Side-chain swaps in an antibody Fv modeled against a tail assembly chaperone

The target is a tail assembly chaperone from Pseudomonadota, possibly a single domain of it.

Target sequence (residues unprefixed): MFKLDFSDTYPWPVEVALIDDKGKTKKTRFVAVFRRLNRHEVESLLDETKSGEIDDAEFCRRVVEDWKEVIDADGNPLQFSPQNLDAVIEIVPVAGCIVRSWFDSIAEGARKN

Starting Fv (heavy chain H: and light chain L:, each numbered sequentially): VH: QVQLVQSGAEVKKPGSSVKVSCKSSGGPIDAYQVSWVRQAPGQGLDWMGGILPIFDYIAYAQKFQGRVTISADIFSNTAYMELNSLTSEDTAVYFCARDSDTPGTMALAVWGQGTTVTVSS VL: QSALTQPPAVSGTPGQRVTISCSGSDSKIADYEVNWYQQFPGTAPKLLIYSDDERPSVVPDRFSGSKSGTSASLAISGLQSEDEAEYYCAAAQFLRRLYVFGGGTQLTVL

Here is the predicted structure of the unmutated complex.
Amino acid sequence: MFKLDFSDTYPWPVEVALIDDKGKTKKTRFVAVFRRLNRHEVESLLDETKSGEIDDAEFCRRVVEDWKEVIDADGNPLQFSPQNLDAVIEIVPVAGCIVRSWFDSIAEGARKN
Amino acid sequence: QVQLVQSGAEVKKPGSSVKVSCKSSGGPIDAYQVSWVRQAPGQGLDWMGGILPIFDYIAYAQKFQGRVTISADIFSNTAYMELNSLTSEDTAVYFCARDSDTPGTMALAVWGQGTTVTVSS
Amino acid sequence: QSALTQPPAVSGTPGQRVTISCSGSDSKIADYEVNWYQQFPGTAPKLLIYSDDERPSVVPDRFSGSKSGTSASLAISGLQSEDEAEYYCAAAQFLRRLYVFGGGTQLTVL
Repeated sequence: MFKLDFSDTYPWPVEVALIDDKGKTKKTRFVAVFRRLNRHEVESLLDETKSGEIDDAEFCRRVVEDWKEVIDADGNPLQFSPQNLDAVIEIVPVAGCIVRSWFDSIAEGARKN
Repeated sequence: QVQLVQSGAEVKKPGSSVKVSCKSSGGPIDAYQVSWVRQAPGQGLDWMGGILPIFDYIAYAQKFQGRVTISADIFSNTAYMELNSLTSEDTAVYFCARDSDTPGTMALAVWGQGTTVTVSS
Repeated sequence: QSALTQPPAVSGTPGQRVTISCSGSDSKIADYEVNWYQQFPGTAPKLLIYSDDERPSVVPDRFSGSKSGTSASLAISGLQSEDEAEYYCAAAQFLRRLYVFGGGTQLTVL
């Protein structure tokens, strides 16, 4: 049976490889909370990317509603806000990692069905 | 194993159109991008466009915009490419290829056998 | 016209290490993932390298890829006569779902 009471968002892991303060690559991850877009919204978003109207950063702003497991330099939880999202996606290669993870989340649902 | 099987060779007259099919077996195409790539005799690979079937999202290379139509039928697990207003310069082998199933990856991992289209008067 | 430039031909002898370059000056190419494909005459291309430097498990480890700036490289160590083929780089733009192929490089094993 198909249940129609899904929440407007869903959590999805994002893995990022960053260079640590010792010059070594360190894999880290956080949980993005993505907007649950309907088919028409996805098509519209992808059309904007095709035209070049939006880049990875703007894509992230469109699909990310919240996050979990993001910490600041002092190790304290970093609250989600548009300003904090902008700061995080400026870190190379974070925006691209979010976009790839979003596509994985959409494809994962289709594969399982 | 995922396999892509394309329709057979075609001989066409200038001004006509051709529609090539690409049927997947051993795995679905609905969640994966299927691309069309052509290769004229003695020439390199030329990406024409691709489709993400579950979104009906289609991207075309600028060179082919307006002459090519790419589509998919998820029920028959088949992708299609139609090229209109053919000229002798469209004589080529046309390949379909599906993206890898590796998460976060864009790479043409599975290729069809190719379909030879010959355009001659 | 390709946005990616490859040398049209490269040659080597068995056992040698050869490299095939793939370059673009476009800042967008620096943001792309680079793939490498091998093609024998009369056959479909075969994926060798994806995501700049990743190798499918069926591909021998003497094939390797790298990317630095707007340039990418395919290296083939321990060159064998069976490596004689045409090699293509391709740039994959993940967000727009676009591919662009390089012009191809014919590798001859002498």

All structures and effects on binding described here are computed, and none has been tested by experiment.

Trial 1. The swap H:Y57F, in CDR-H2, is predicted to be neutral. The tyrosine rests against L46 and K50 on a target helix, and phenylalanine keeps both contacts. The ring therefore seems to do the work, with little help from the hydroxyl. The starting design remains the parent sequence.

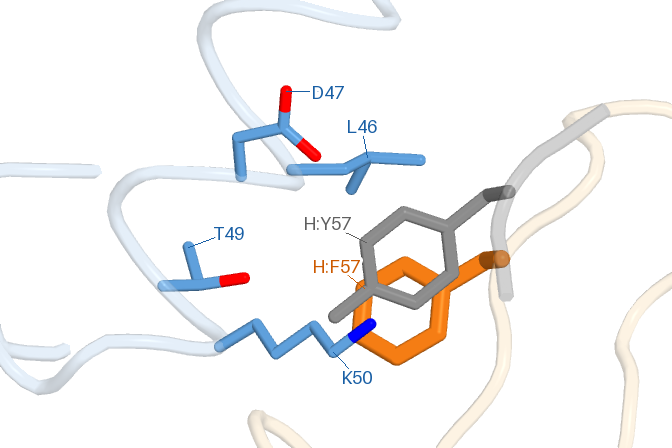
H:Y57F beside target L46, D47, T49 and K50, with the old side chain gray, the new one orange and target residues blue. Dashes in these pictures mark polar contacts in a single prediction; only those that persist from model to model count as bonds in the text.

Trial 2. At the same position, H:Y57L is predicted to be deleterious and is not kept. The variant cannot be placed reliably on the target, so its contacts are unknown. A plausible reading is that leucine, although hydrophobic, lacks the reach and flat face with which a ring covers L46 and the aliphatic stem of K50.

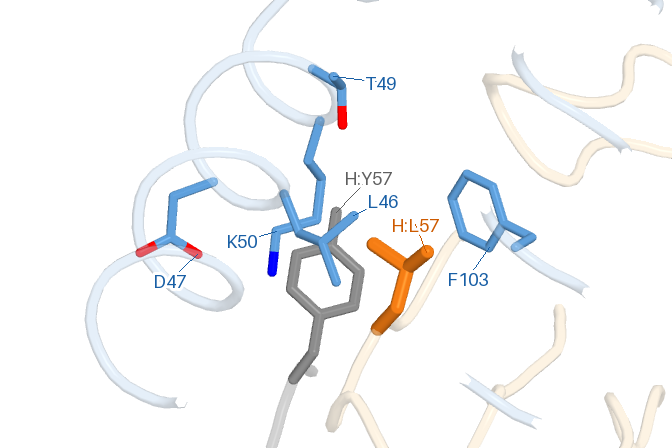
H:Y57L with target L46, D47, T49, K50 and F103.

Trial 3. For H:D30E, in CDR-H1, the predicted effect is beneficial. Aspartate has no steady partner, whereas glutamate reaches the helical residue A110, and elsewhere H:L52 gains contact with F103. Since the charge is unchanged, the extra methylene probably helps by extending the side chain to the target surface. This variant becomes the parent sequence.

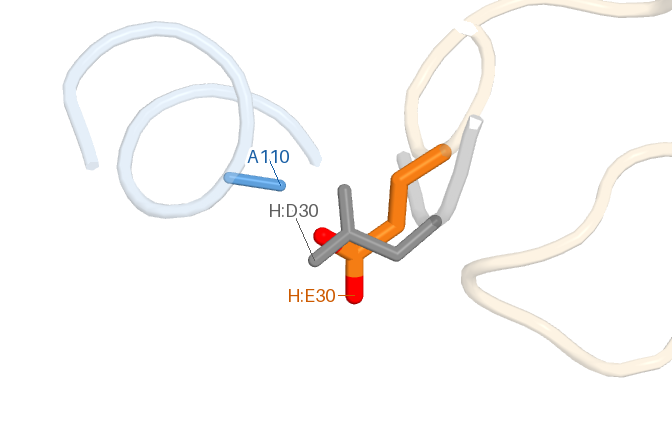
H:D30E with target A110.

Trial 4. H:Y57W is predicted to be neutral. The larger indole keeps L46 and K50 and adds T49 and F103, while H:I54 meets A107. The backbone hydrogen bond to K50 passes from H:I58 to H:D56, but H:L52 loses F103 and L:L95 loses F59. The gains and losses appear to cancel, and tyrosine stays.

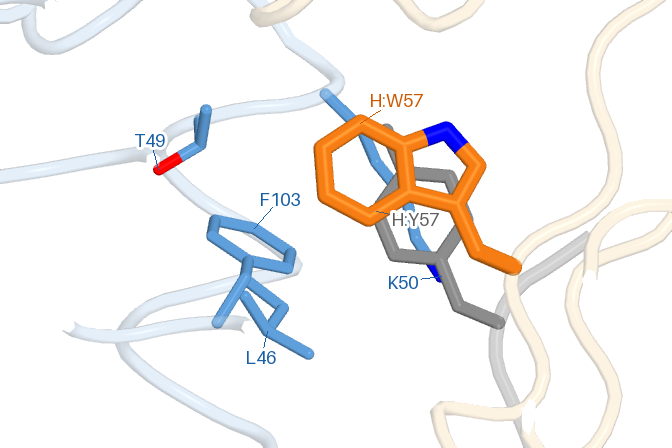
H:Y57W with target L46, T49, K50 and F103.

Trial 5. The CDR-L3 swap L:R97S is predicted to be strongly deleterious. The arginine only grazes F103, yet the serine variant yields no dependable model of the complex. So slight a contact does not explain so large a loss; the arginine may instead support the loop's conformation. It is retained.

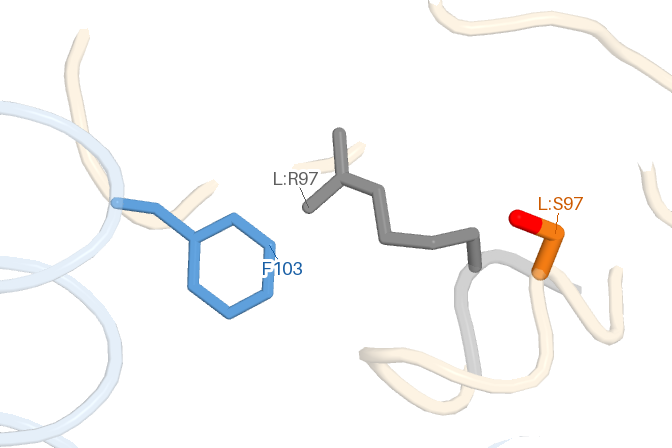
L:R97S with target F103, the variant superimposed on the earlier design's pose.

Trial 6. One position earlier, L:R96T is predicted to be deleterious. The arginine donates a hydrogen bond to the backbone of K50, a link that the much shorter threonine would be unlikely to reproduce. That explanation is tentative because the variant's placement is uncertain. The parent sequence is unchanged.

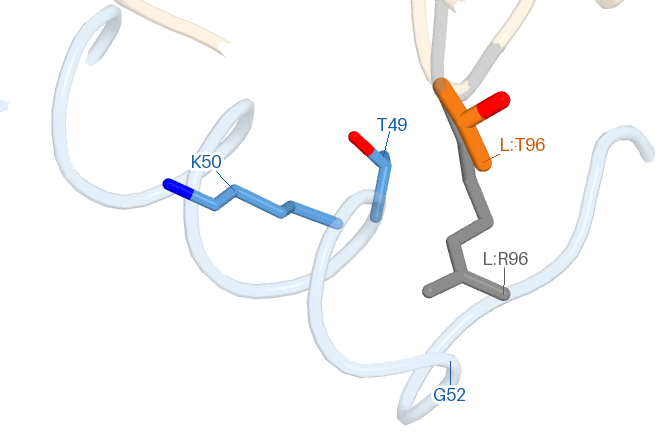
L:R96T with target T49, K50 and G52.

Trial 7. A strongly deleterious effect is predicted for L:L95R, also in CDR-L3. Leucine nestles against T49, D55 and F59, and with arginine no trustworthy binding geometry emerges. Despite the acidic D55, this site seems to favor compact nonpolar packing over a long, charged side chain. The swap is dropped.

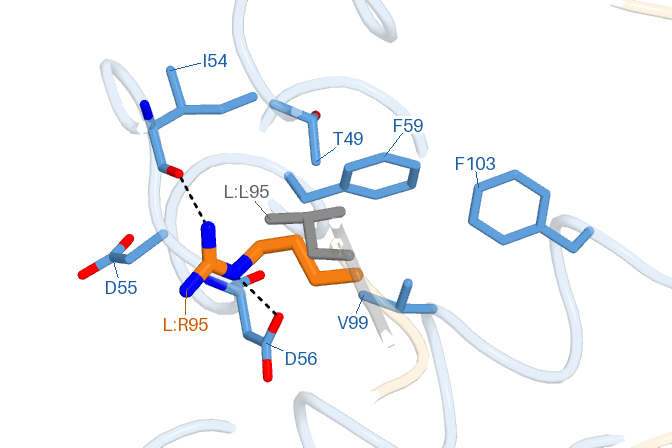
L:L95R with target T49, I54, D55, D56, F59, V99 and F103.

Trial 8. L:L95Q is predicted to be strongly deleterious as well, and again the complex cannot be modeled with confidence. Glutamine is uncharged, so charge alone cannot account for both losses. More likely, any polar group is costly where leucine meets T49 and the ring of F59. Leucine stays.

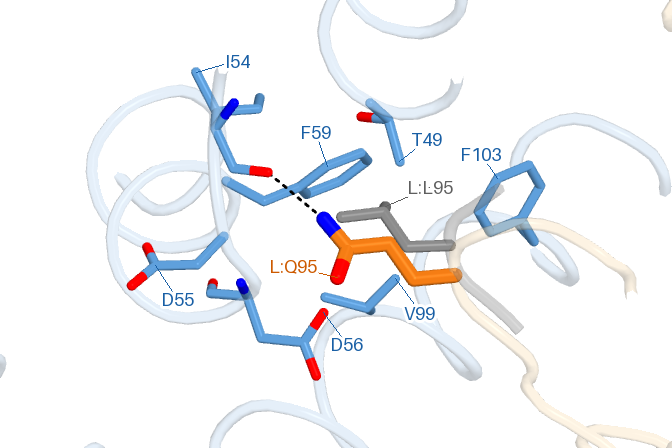
L:L95Q with target T49, I54, D55, D56, F59, V99 and F103.

Trial 9. In CDR-H1, H:A31E is predicted to be deleterious. Glutamate touches R111, as alanine does, but forms no salt bridge with it, and the neighboring H:Y32 loses its own contact with that arginine. The added bulk appears to disturb the fit without an electrostatic return, and the swap is discarded.

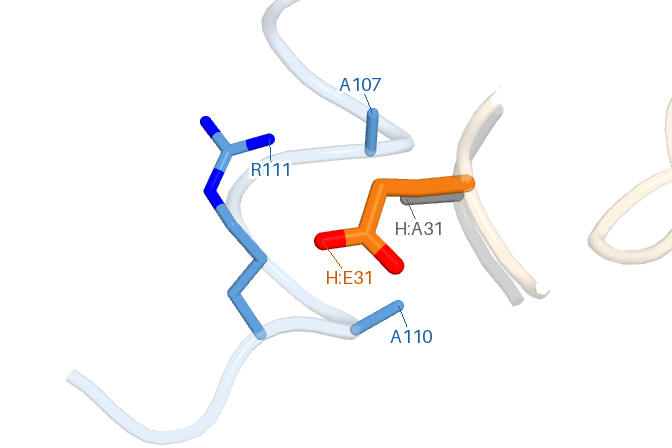
H:A31E with target A107, A110 and R111.

Trial 10. The swap L:F94A, in CDR-L3, is predicted to be strongly beneficial. Phenylalanine lies against V99, R100 and F103 on a target helix; alanine gives up F103, keeps V99 and R100, and adds G96. Elsewhere, the H:I54 backbone hydrogen-bonds to R39, H:M106 meets R100, and L:D53 forms a salt bridge with K27 on a target strand. Gains spread over both chains suggest that the ring holds the Fv off the surface and that a methyl group lets it seat more closely. The variant is the new parent sequence.

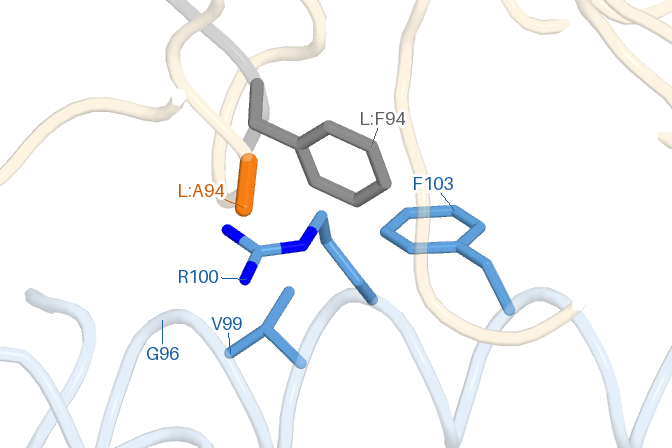
L:F94A with target G96, V99, R100 and F103.

Trial 11. L:L95M is predicted to be deleterious. In this parent sequence, leucine contacts T49, D55, D56, F59 and V99. Methionine keeps T49, D55 and F59 and reaches I54 in a target loop, but loses D56 and V99. The penalty is milder than with arginine or glutamine, suggesting that nonpolar character matters and that leucine's branched shape adds to it. Leucine is kept.

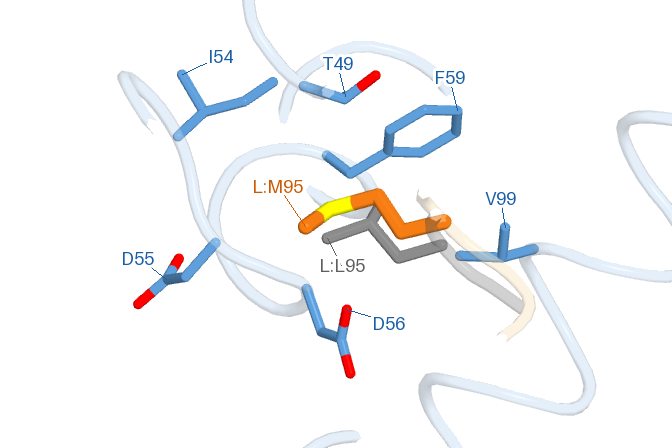
L:L95M with target T49, I54, D55, D56, F59 and V99.

Trial 12. Repeated with H:E30 and L:A94 in place, H:Y57F is again predicted to be neutral. Either ring lies against L46 and K50, so the hydroxyl still appears dispensable. The parent sequence keeps tyrosine.

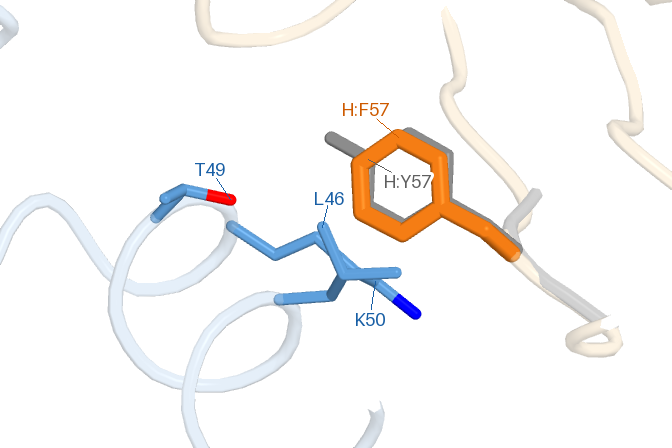
H:Y57F with target L46, T49 and K50.

Trial 13. The prediction for H:A31K is deleterious. Alanine now touches A110 and R111 and hydrogen-bonds to R111 through its backbone. Lysine exchanges all of this for a contact with A107, and H:M106 loses R100. With both charges disfavored at this position, side-chain length is the likelier common cause. The swap is not carried forward.

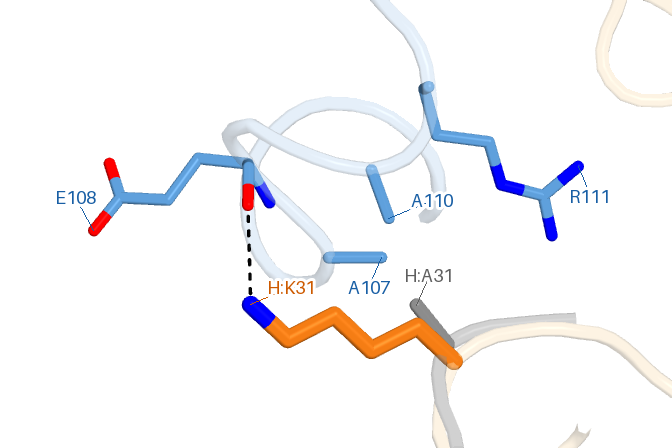
H:A31K with target A107, E108, A110 and R111.

Trial 14. H:Y32F, in CDR-H1, is predicted to be neutral. Phenylalanine preserves the contact with R111, as expected if the aromatic face is what accommodates the arginine. A new contact between L:D31 and the target loop residue V92 brings no evident advantage, and tyrosine remains.

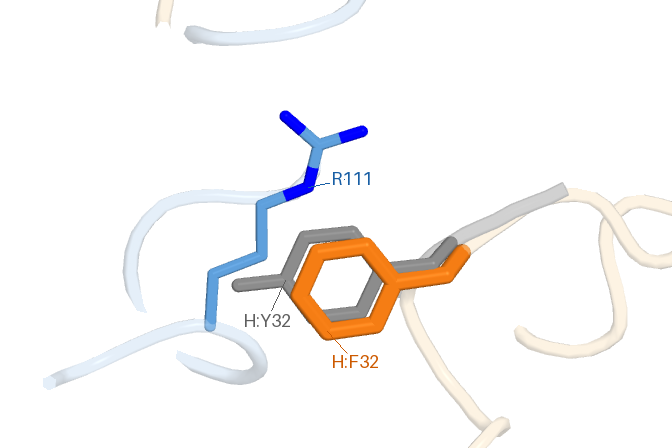
H:Y32F with target R111.

Trial 15. H:A31G is predicted to be beneficial. Glycine gives up alanine's packing against A110 and R111 but retains the backbone hydrogen bond to R111, and L:R96 regains its bond to the K50 backbone. Together with the glutamate and lysine results, this suggests that space is tight here, although glycine's conformational freedom may also help. The swap enters the parent sequence.

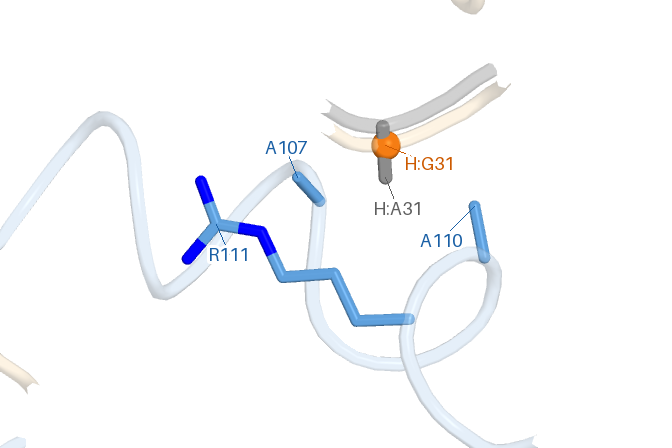
H:A31G with target A107, A110 and R111.

Trial 16. In CDR-L1, L:E33Y is predicted to be deleterious. Glutamate lies against R100 and forms a salt bridge with it; tyrosine keeps the packing but offers only an uncharged hydrogen bond. Although L:L95 gains V99, H:M106 loses R100 and L:A94 loses G96. Both the missing charge and the bulkier ring may contribute, and glutamate is retained.

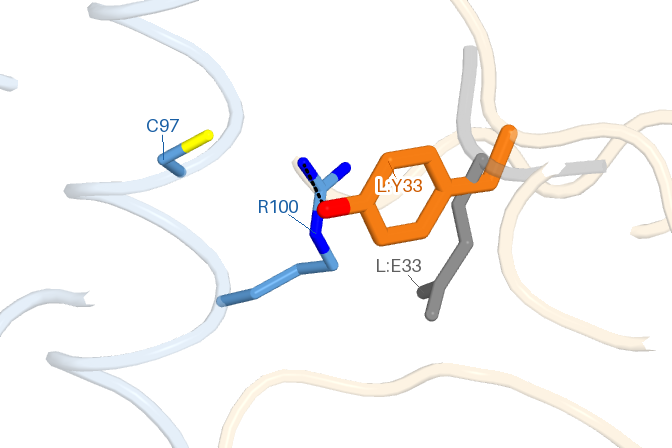
L:E33Y with target C97 and R100.

Trial 17. With H:G31 now present, H:Y57F is once more predicted to be neutral. The ring keeps L46 and K50, and H:F55 gains L46, while L:R96 loses its hydrogen bond to the K50 backbone. These shifts apparently balance, so the parent sequence stands.

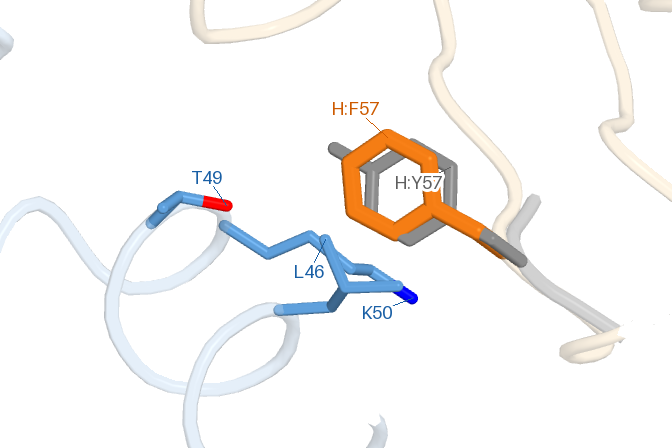
H:Y57F with target L46, T49 and K50.

The best design is the one from trial 15, carrying H:D30E, H:A31G and L:F94A. Its interface is modeled with confidence, and it is predicted to be a large improvement on the start, with L:F94A the biggest single step.

Final sequence: VH: QVQLVQSGAEVKKPGSSVKVSCKSSGGPIEGYQVSWVRQAPGQGLDWMGGILPIFDYIAYAQKFQGRVTISADIFSNTAYMELNSLTSEDTAVYFCARDSDTPGTMALAVWGQGTTVTVSS VL: QSALTQPPAVSGTPGQRVTISCSGSDSKIADYEVNWYQQFPGTAPKLLIYSDDERPSVVPDRFSGSKSGTSASLAISGLQSEDEAEYYCAAAQALRRLYVFGGGTQLTVL

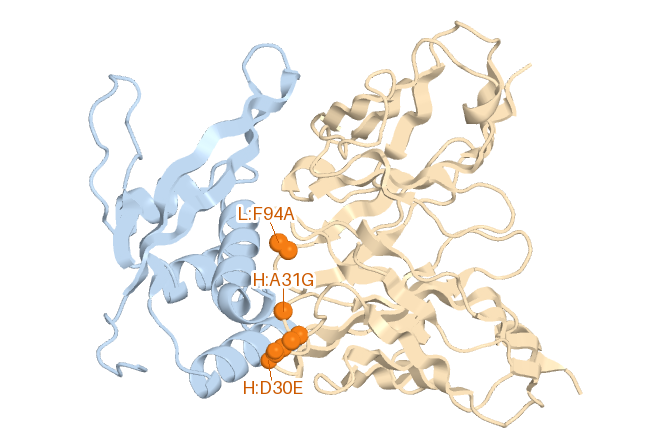
The whole final complex, with the target pale blue, the binder pale orange and side chains that differ from the start as orange spheres.

The predictions favor a binder that fits closely against this mostly helical surface. In CDR-L3, that means a small residue at L:94, facing G96, V99 and R100, and leucine at L:95, against T49, D55, D56 and F59. Arginine is preferred at L:96, where it reaches the K50 backbone, and at L:97, for reasons its contact with F103 leaves unclear. An acidic side chain at L:33 suits R100.

On the heavy chain, the models favor glutamate at H:30 to reach A110, and glycine at H:31, whose backbone bonds to R111. Aromatic rings suit H:32, against R111, and H:57, against L46 and K50, with no evident need for a hydroxyl at either. The modeled interface also uses nonpolar contacts from H:L52, H:F55 and H:M106, backbone hydrogen bonds from H:I54, H:I58 and H:G104, and salt bridges from L:D53 and L:E54 to K27, although no trial varies these positions.

The choices predicted to weaken binding are a bulky ring at L:94, polar residues or methionine at L:95, short polar residues at L:96 or L:97, tyrosine at L:33, long charged side chains at H:31, and leucine in place of the ring at H:57.